# Designing a minibinder for a response regulator

Target, a response regulator: MIKNLSILLVEDDDVAAEAVTRSLKKVDPKIKIIWKQNGKLALDALREKAQQKEISEPYLVLLDLNMPVMNGFEFLEHIRKDEKLNDTVVFILTTSNEDNDRTRAYHNNVAGYMVKHAIGPQFAKLATLMDAYIHAVELE

Starting minibinder: RLGRLLRRFDFELSFLGDDILVVHLVARDEAARRRFPIDPDDAPEPVDPSRLSPEERREYARRADEHFERIVDAFRR

The two are predicted to dock like this:
Amino acid sequence: MIKNLSILLVEDDDVAAEAVTRSLKKVDPKIKIIWKQNGKLALDALREKAQQKEISEPYLVLLDLNMPVMNGFEFLEHIRKDEKLNDTVVFILTTSNEDNDRTRAYHNNVAGYMVKHAIGPQFAKLATLMDAYIHAVELE
Amino acid sequence: RLGRLLRRFDFELSFLGDDILVVHLVARDEAARRRFPIDPDDAPEPVDPSRLSPEERREYARRADEHFERIVDAFRR
Repeated sequence: MIKNLSILLVEDDDVAAEAVTRSLKKVDPKIKIIWKQNGKLALDALREKAQQKEISEPYLVLLDLNMPVMNGFEFLEHIRKDEKLNDTVVFILTTSNEDNDRTRAYHNNVAGYMVKHAIGPQFAKLATLMDAYIHAVELE
Repeated sequence: RLGRLLRRFDFELSFLGDDILVVHLVARDEAARRRFPIDPDDAPEPVDPSRLSPEERREYARRADEHFERIVDAFRR
């Protein structure tokens, strides 16, 4: 059983954010979901976690690439340059299906890349995989 | 720490068309490999789906789903 897992959901579309949240809660209702509407808000939250405990370990990031203010690539580049955040586990969840975006994301060491039109059946598979993996790695 | 443990594997997800998910899970070290003995060679190689006939695509999808289920089963044990 996973305890205290936090998911930082970085997504500007509130309908998509609600759908993702519902799917994750069905997998494990104890998952804490912190929703930020753009990359700047997400980055601020991560940099404040040591002081404020808004986002506690263990955590992972679900990241949309196409956002206003600070897009997903800008966010990725910032966290990969940050000495304390550079190992953050990120899964991309985006509307982009361009090969260039996929290549750029993997150059920034994302764990996976999902195109949003697959939200539903394929997202349930992702949620299943995440739940199984987190349970298996024995966080205690 | 979860972050440290999650970094013991490289996860690569390939979404091919609307219906195929290929998961590559590659252990970064020997301890992770022994703890979770999932053979990455069992995963089909990502391919351009436009190069597959309909029958080849169905078989590819079946192999991808089978490997996905093995990963999930291994982690749930």

All structures here are computational models, and the changes in binding are predictions that no experiment has checked.

## 1. What do R4E and S14N do to the starting binder?

Predicted binding is improved. Neither original residue has a steady hold on the target. N14, on the binder's first strand, now hydrogen-bonds to target R102 and Y106, plausibly because its amide reaches farther than serine's hydroxyl. E4, in the first helix, gains a backbone hydrogen bond with target D87, despite bringing two negative charges together. Binder L13 also pairs its backbone with target Y113. Neither mutation can be credited alone, and both enter the parent sequence.

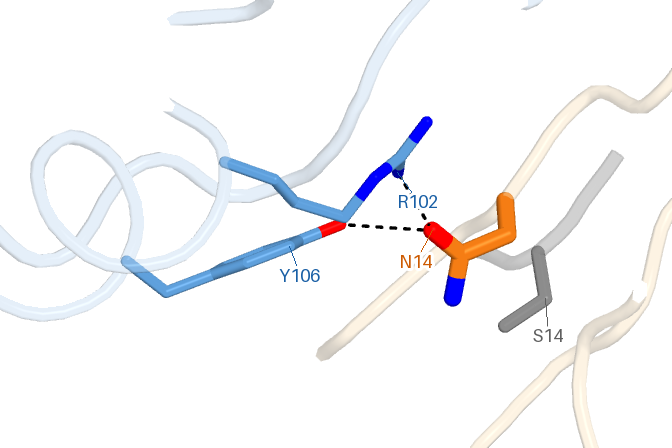
S14N beside target R102 and Y106, with the old side chain gray, the new one orange and target residues blue. These views use one predicted model apiece and draw its polar contacts as dashes; some don't hold up in repeat predictions, and the text doesn't count them.

## 2. How does the binder respond to G3M and F15Q?

Predicted binding is reduced, and the parent sequence stays. M3 rests against target V89, which glycine only grazed. On the first strand, F15 had lain against target Y113, M114 and Q122 and paired its backbone with Y113. Q15 trades all this for target A118 and a backbone hydrogen bond with N97, and the binder shifts. A polar amide may be a poor substitute for the ring here.

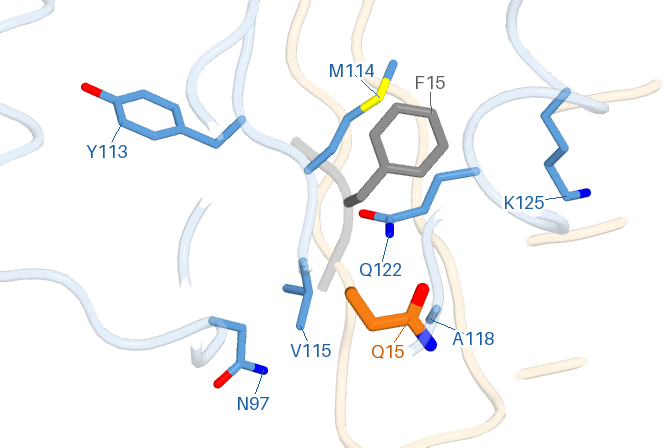
F15Q with target N97, Y113, M114, A118 and Q122.

## 3. What happens with E12A, F15M, L16F and F75H?

Predicted binding is sharply reduced, so the design is dropped. The binder cannot be placed reliably, leaving only the old contacts to interpret. E12 lay against target Y106, F15 against Y113, M114 and Q122, and L16 only brushed N97. F75, in the third helix, covered target L129, A132 and Y133. Disturbing strand and helix together may be too much, but no single cause can be identified.

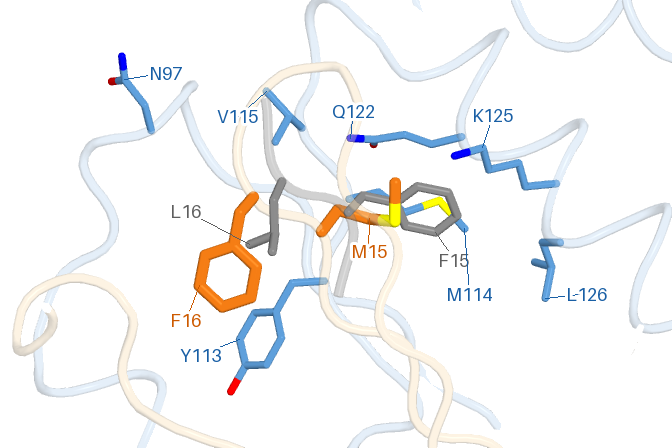
F15M and L16F near target N97, Y113, M114 and Q122.

## 4. Where do L5V and F15Y lead?

They lead to reduced predicted binding and are not kept. V5 retains leucine's contacts and adds nonpolar ones with target Y133 and V137. Y15 hydrogen-bonds with target N97 and Q122 but leaves Y113 and M114, while binder L13 loses its backbone pairing with target A111 and Y113. Tyrosine adds only a hydroxyl, yet the loosened strand may cost more than the new bonds return.

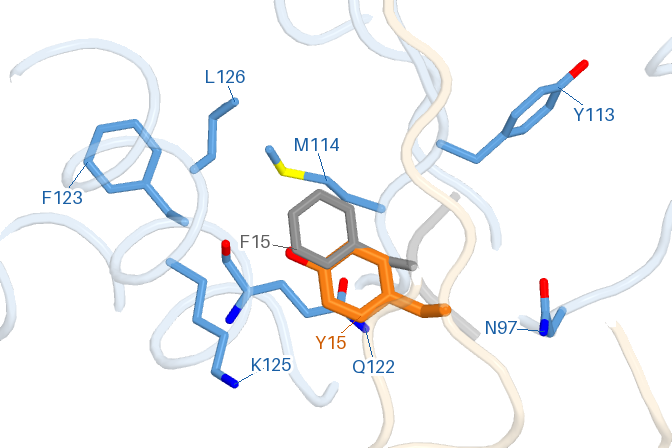
F15Y with target N97, Y113, M114 and Q122.

## 5. What is the effect of L6M with F36R?

Predicted binding is reduced, and both mutations are discarded. M6, in the first helix, touches target V89 and Y133 just as leucine did. In a binder loop, F36 had leaned on target A136, whereas the charged R36 finds no lasting partner. Binder N14 also loses its hydrogen bond to target Y106. These losses offer a likelier explanation than the conservative change at position 6.

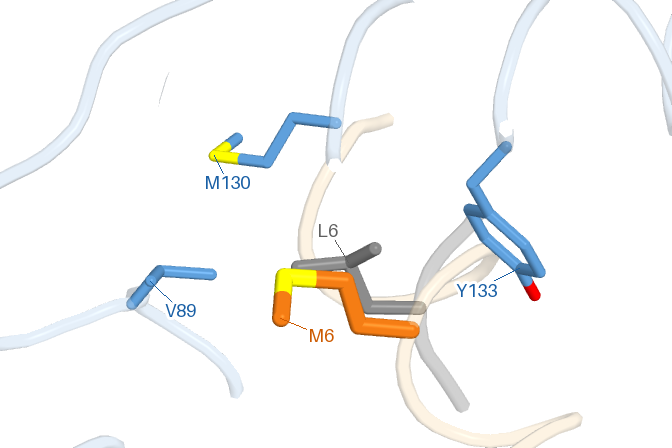
L6M beside target V89, M130 and Y133.

## 6. How do G3V, L5F, L13V and D65G fare?

The design has reduced predicted binding and is set aside. The binder moves, with V3 meeting target V89 and F5 meeting L129, M130 and Y133. L13 had reached target F91 and L129 and paired with the backbone of A111 and Y113, but the shorter V13 touches only Q122. In the third helix, G65 cannot make aspartate's salt bridge with target K125. The first helix's gains apparently fail to cover these losses.

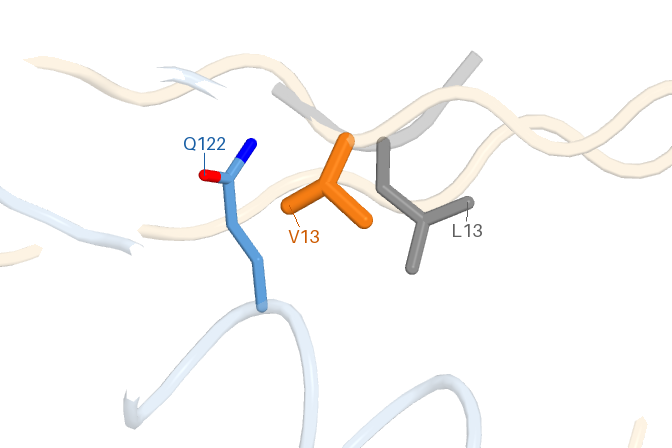
L13V near target Q122, with the old binder laid onto the new pose.

## 7. What follows from L21T and R35Y?

Predicted binding is reduced by a large margin, so the parent sequence stands. T21, on the second strand, still touches target K125, though with less nonpolar surface than leucine. R35, in the second helix, had formed a salt bridge with target E140, and neutral Y35 makes no steady contact. Binder L6 and F11 also come away from target Y133. Lost charge pairing and weaker nonpolar contact may both contribute.

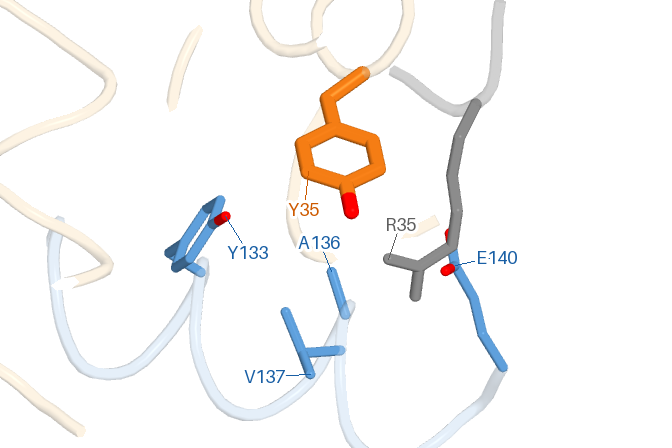
R35Y near target Y133, A136, V137 and E140.

## 8. What comes of L6W and D18N?

Predicted binding is essentially unchanged, and the parent sequence is retained. The bulky W6 keeps target V89 and exchanges Y133 for A111 and M130. In a binder loop, N18 preserves aspartate's hydrogen bond to target H117 and contact with A118, adding a backbone hydrogen bond with Q122. This suggests room for a larger residue at 6 and little need for charge at 18, unless the effects cancel.

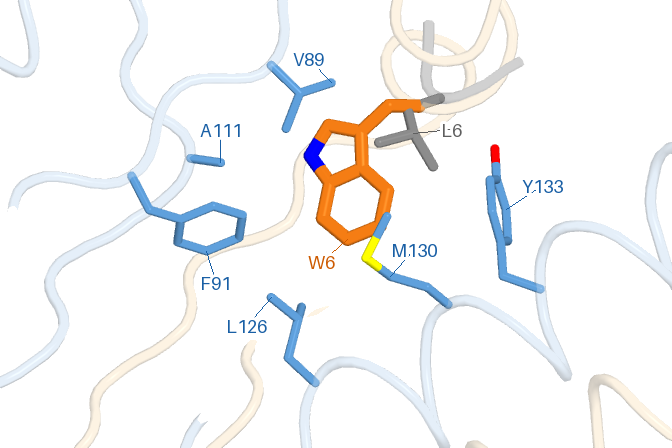
L6W among target V89, A111, M130 and Y133.

## 9. How do L13M and V72Y affect the interface?

They reduce predicted binding and are left behind. M13 still reaches target F91 and swaps L129 for L126, but leucine's backbone pairing with A111 and Y113 disappears. In the third helix, the larger Y72 lies against target T128 and A132 instead of L129. Both positions thus abandon target L129, which, along with the unpaired strand, may explain the decline.

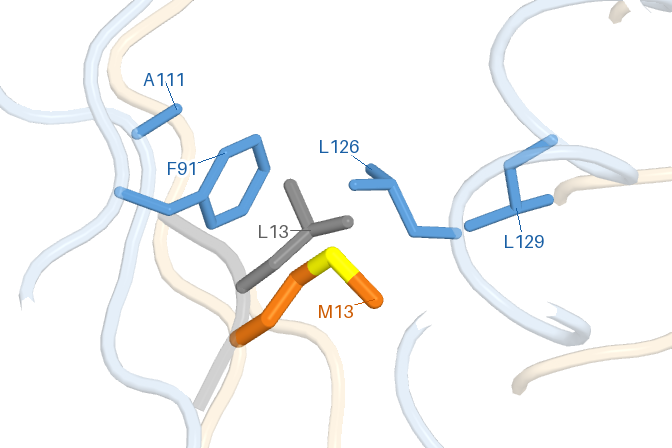
L13M with target F91, A111, L126 and L129.

## 10. What do R1E, E4K, L21T and F68G change?

Predicted binding is reduced, and none is carried forward. At the binder's N-terminal end, E1 loses arginine's contact with target E57, and K4 makes no steady contact despite a charge that should suit target D87. T21 meets target Q122 and K125 in a shifted pose. F68 had spanned target K125, T128 and L129 from the third helix, while glycine scarcely reaches L129, probably leaving a gap.

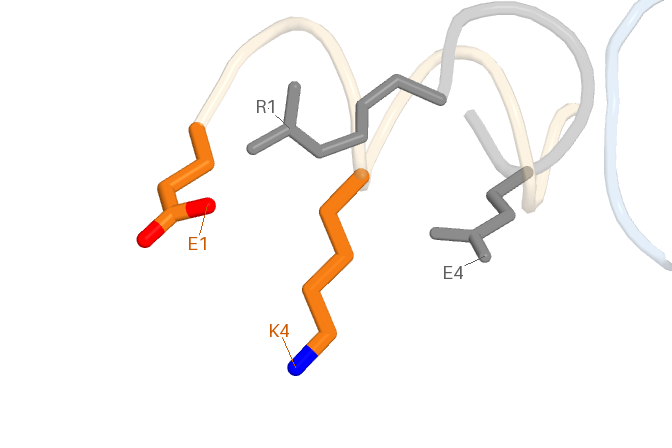
R1E and E4K, with the old binder laid onto the new pose and no target residue close enough to draw.

## 11. What results from G3F and E4R?

The result is reduced predicted binding, so the parent sequence continues. F3 spreads over target P58, Y59 and V89, far more than glycine could touch. However, restoring R4 removes the backbone hydrogen bond with target D87, binder L2 leaves target V89, and binder L13 leaves target L129. The new ring may displace existing contacts, and a positive charge at 4 again finds no partner.

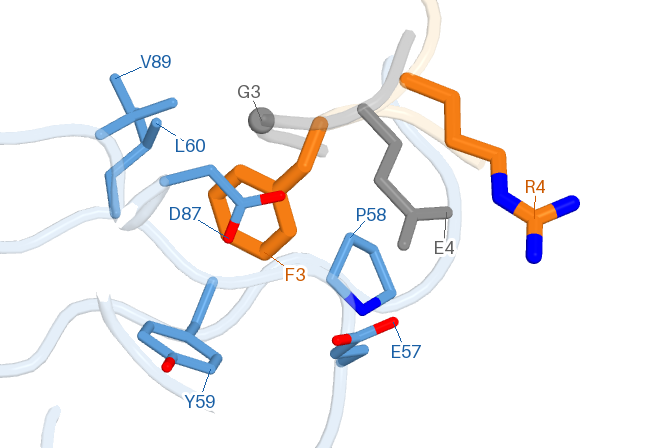
G3F and E4R near target P58, Y59, D87 and V89.

## 12. How does the pair E12F and F75L perform?

Predicted binding is reduced, and the pair is not adopted. F12 keeps glutamate's contact with target Y106 and extends to A111, G112 and Y113, but binder N14 loses its hydrogen bond to Y106. L75 holds target A132 and Y133 while trading L129 for A136. The strand may be better served by polar residues here, though the contacts do not settle which mutation is responsible.

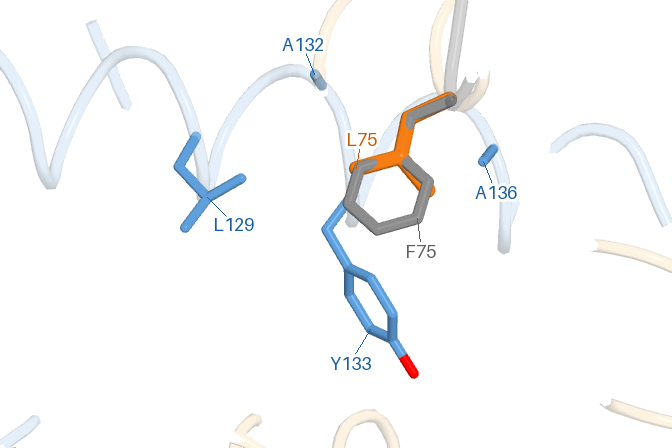
F75L against target L129, A132, Y133 and A136.

## 13. What if E12F is combined with F15L?

Predicted binding is reduced here too, leaving the parent sequence in place. The binder shifts, and F12 leaves target Y106 to just skim A111. L15 touches only target V115, giving up phenylalanine's contacts with Y113, M114 and Q122 and its backbone pairing. Making both positions hydrophobic is apparently not enough to seat this strand.

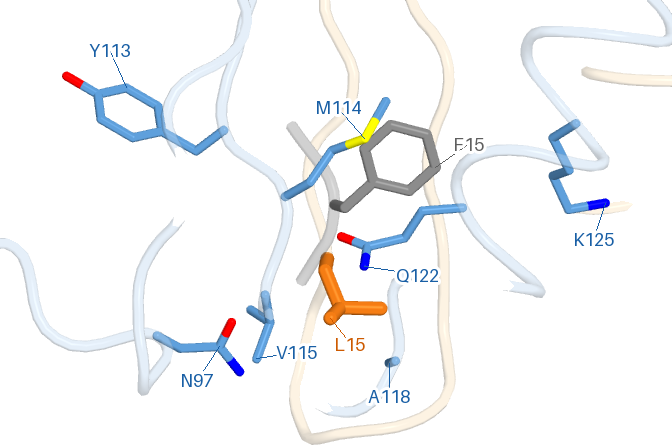
F15L with target Y113, M114, V115 and Q122.

## 14. What do F11A, F15L, P49S and F68A bring about?

They greatly reduce predicted binding and are rejected. On the first strand, A11 loses phenylalanine's contact with target Y133, and L15 keeps M114 and Q122 but loses Y113. A68 no longer reaches target K125, T128 or L129. S49 replaces a loop proline that hardly met target N97 and makes no steady contact. Removing these rings together probably strips much of the interface's nonpolar core.

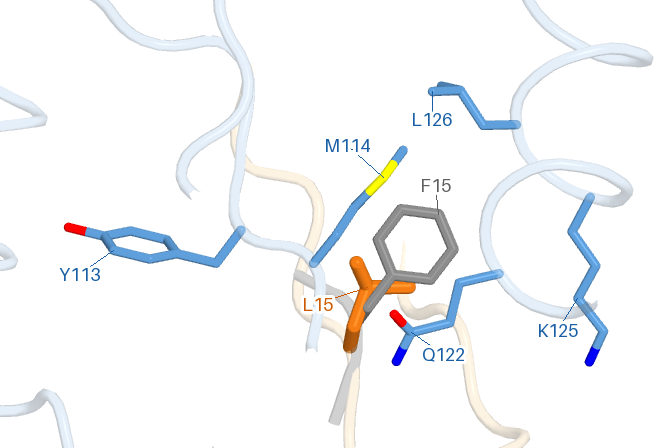
F15L beside target Y113, M114 and Q122.

## 15. What is the outcome of D10I and H67F?

Predicted binding is greatly improved, and this becomes the parent sequence. D10 had no steady contact, whereas I10 lies against the ring of target Y106. The binder shifts so that F11 pairs its backbone with target A111 and Y113, and R7 hydrogen-bonds to the backbone of target D87. Isoleucine favors strands and suits an aromatic neighbor, which may help. Position 67, in the third helix, has no steady target contact before or after, but an indirect contribution remains possible.

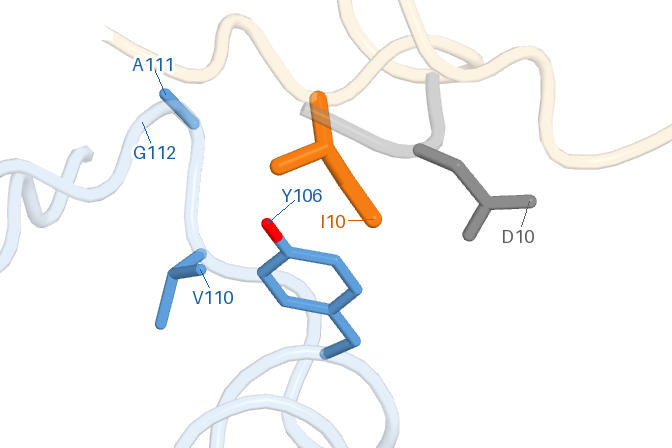
D10I near target Y106, V110, A111 and G112, with the old binder laid onto the new pose.

## 16. How do A31E, V72I, A74V and F75L play out?

Predicted binding is improved, and all four are kept. In the third helix, I72 retains valine's contact with target T128, and its extra carbon reaches L129. L75 keeps only target A132, releasing L129 and Y133, while binder F11 gains contact with L129. Positions 31 and 74, in the second and third helices, make no steady target contact in either form. A snugger fit around L129 may explain the gain. F75L also appeared in design 12, where predicted binding fell, so it cannot be called beneficial by itself.

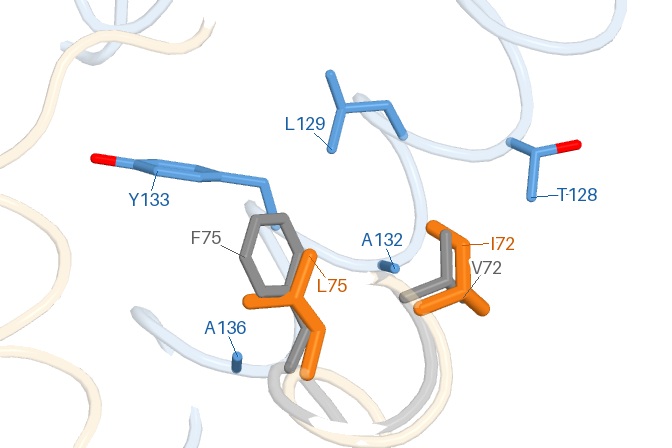
F75L and V72I with target T128, L129, A132 and Y133.

## What does this target want from a binder?

The best design carries R4E, D10I, S14N, A31E, H67F, V72I, A74V and F75L. Its interface is modeled with confidence, and its predicted binding is much improved over the start.

Final minibinder: RLGELLRRFIFELNFLGDDILVVHLVARDEEARRRFPIDPDDAPEPVDPSRLSPEERREYARRADEFFERIIDVLRR

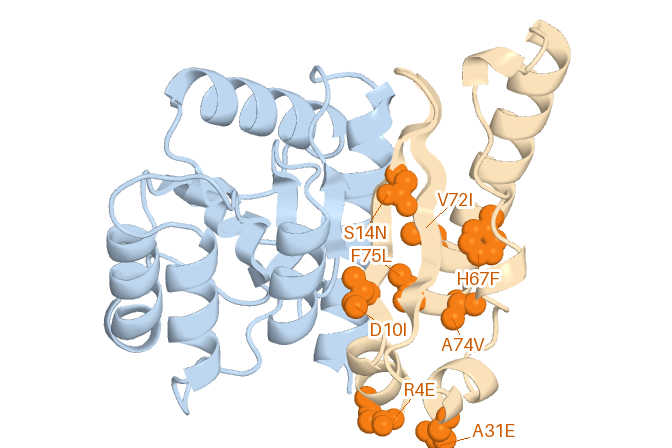
The final complex, with the target pale blue, the binder pale orange and side chains that differ from the start as orange spheres.

The predictions favor a binder strand that pairs with the target's backbone at A111 and Y113, through binder F11 and L13. Its side chains are mostly nonpolar: I10 against target Y106, F11 against L129 and Y133, L13 against M114, L126 and L129, and F15 against M114, H117 and Q122. Binder L6, L21, F68, I72 and L75 extend this cover along the target's helical surface from Q122 to V137, with a ring favored at 68 and aliphatic residues working at 72 and 75.

Polar contacts complete the modeled interface. Binder E12 and D65 form salt bridges with target R102 and K125, respectively, while binder R7 hydrogen-bonds to target D87 and binder R28 to Y106, N109 and V110.

The predictions weigh against replacing binder L13 or F15, shrinking F11, L21 or F68, removing the acid at 12 or 65, and adding bulk at 3, although each of these changes came with other mutations. Overall, they favor extra nonpolar contact where it leaves the strand pairing intact.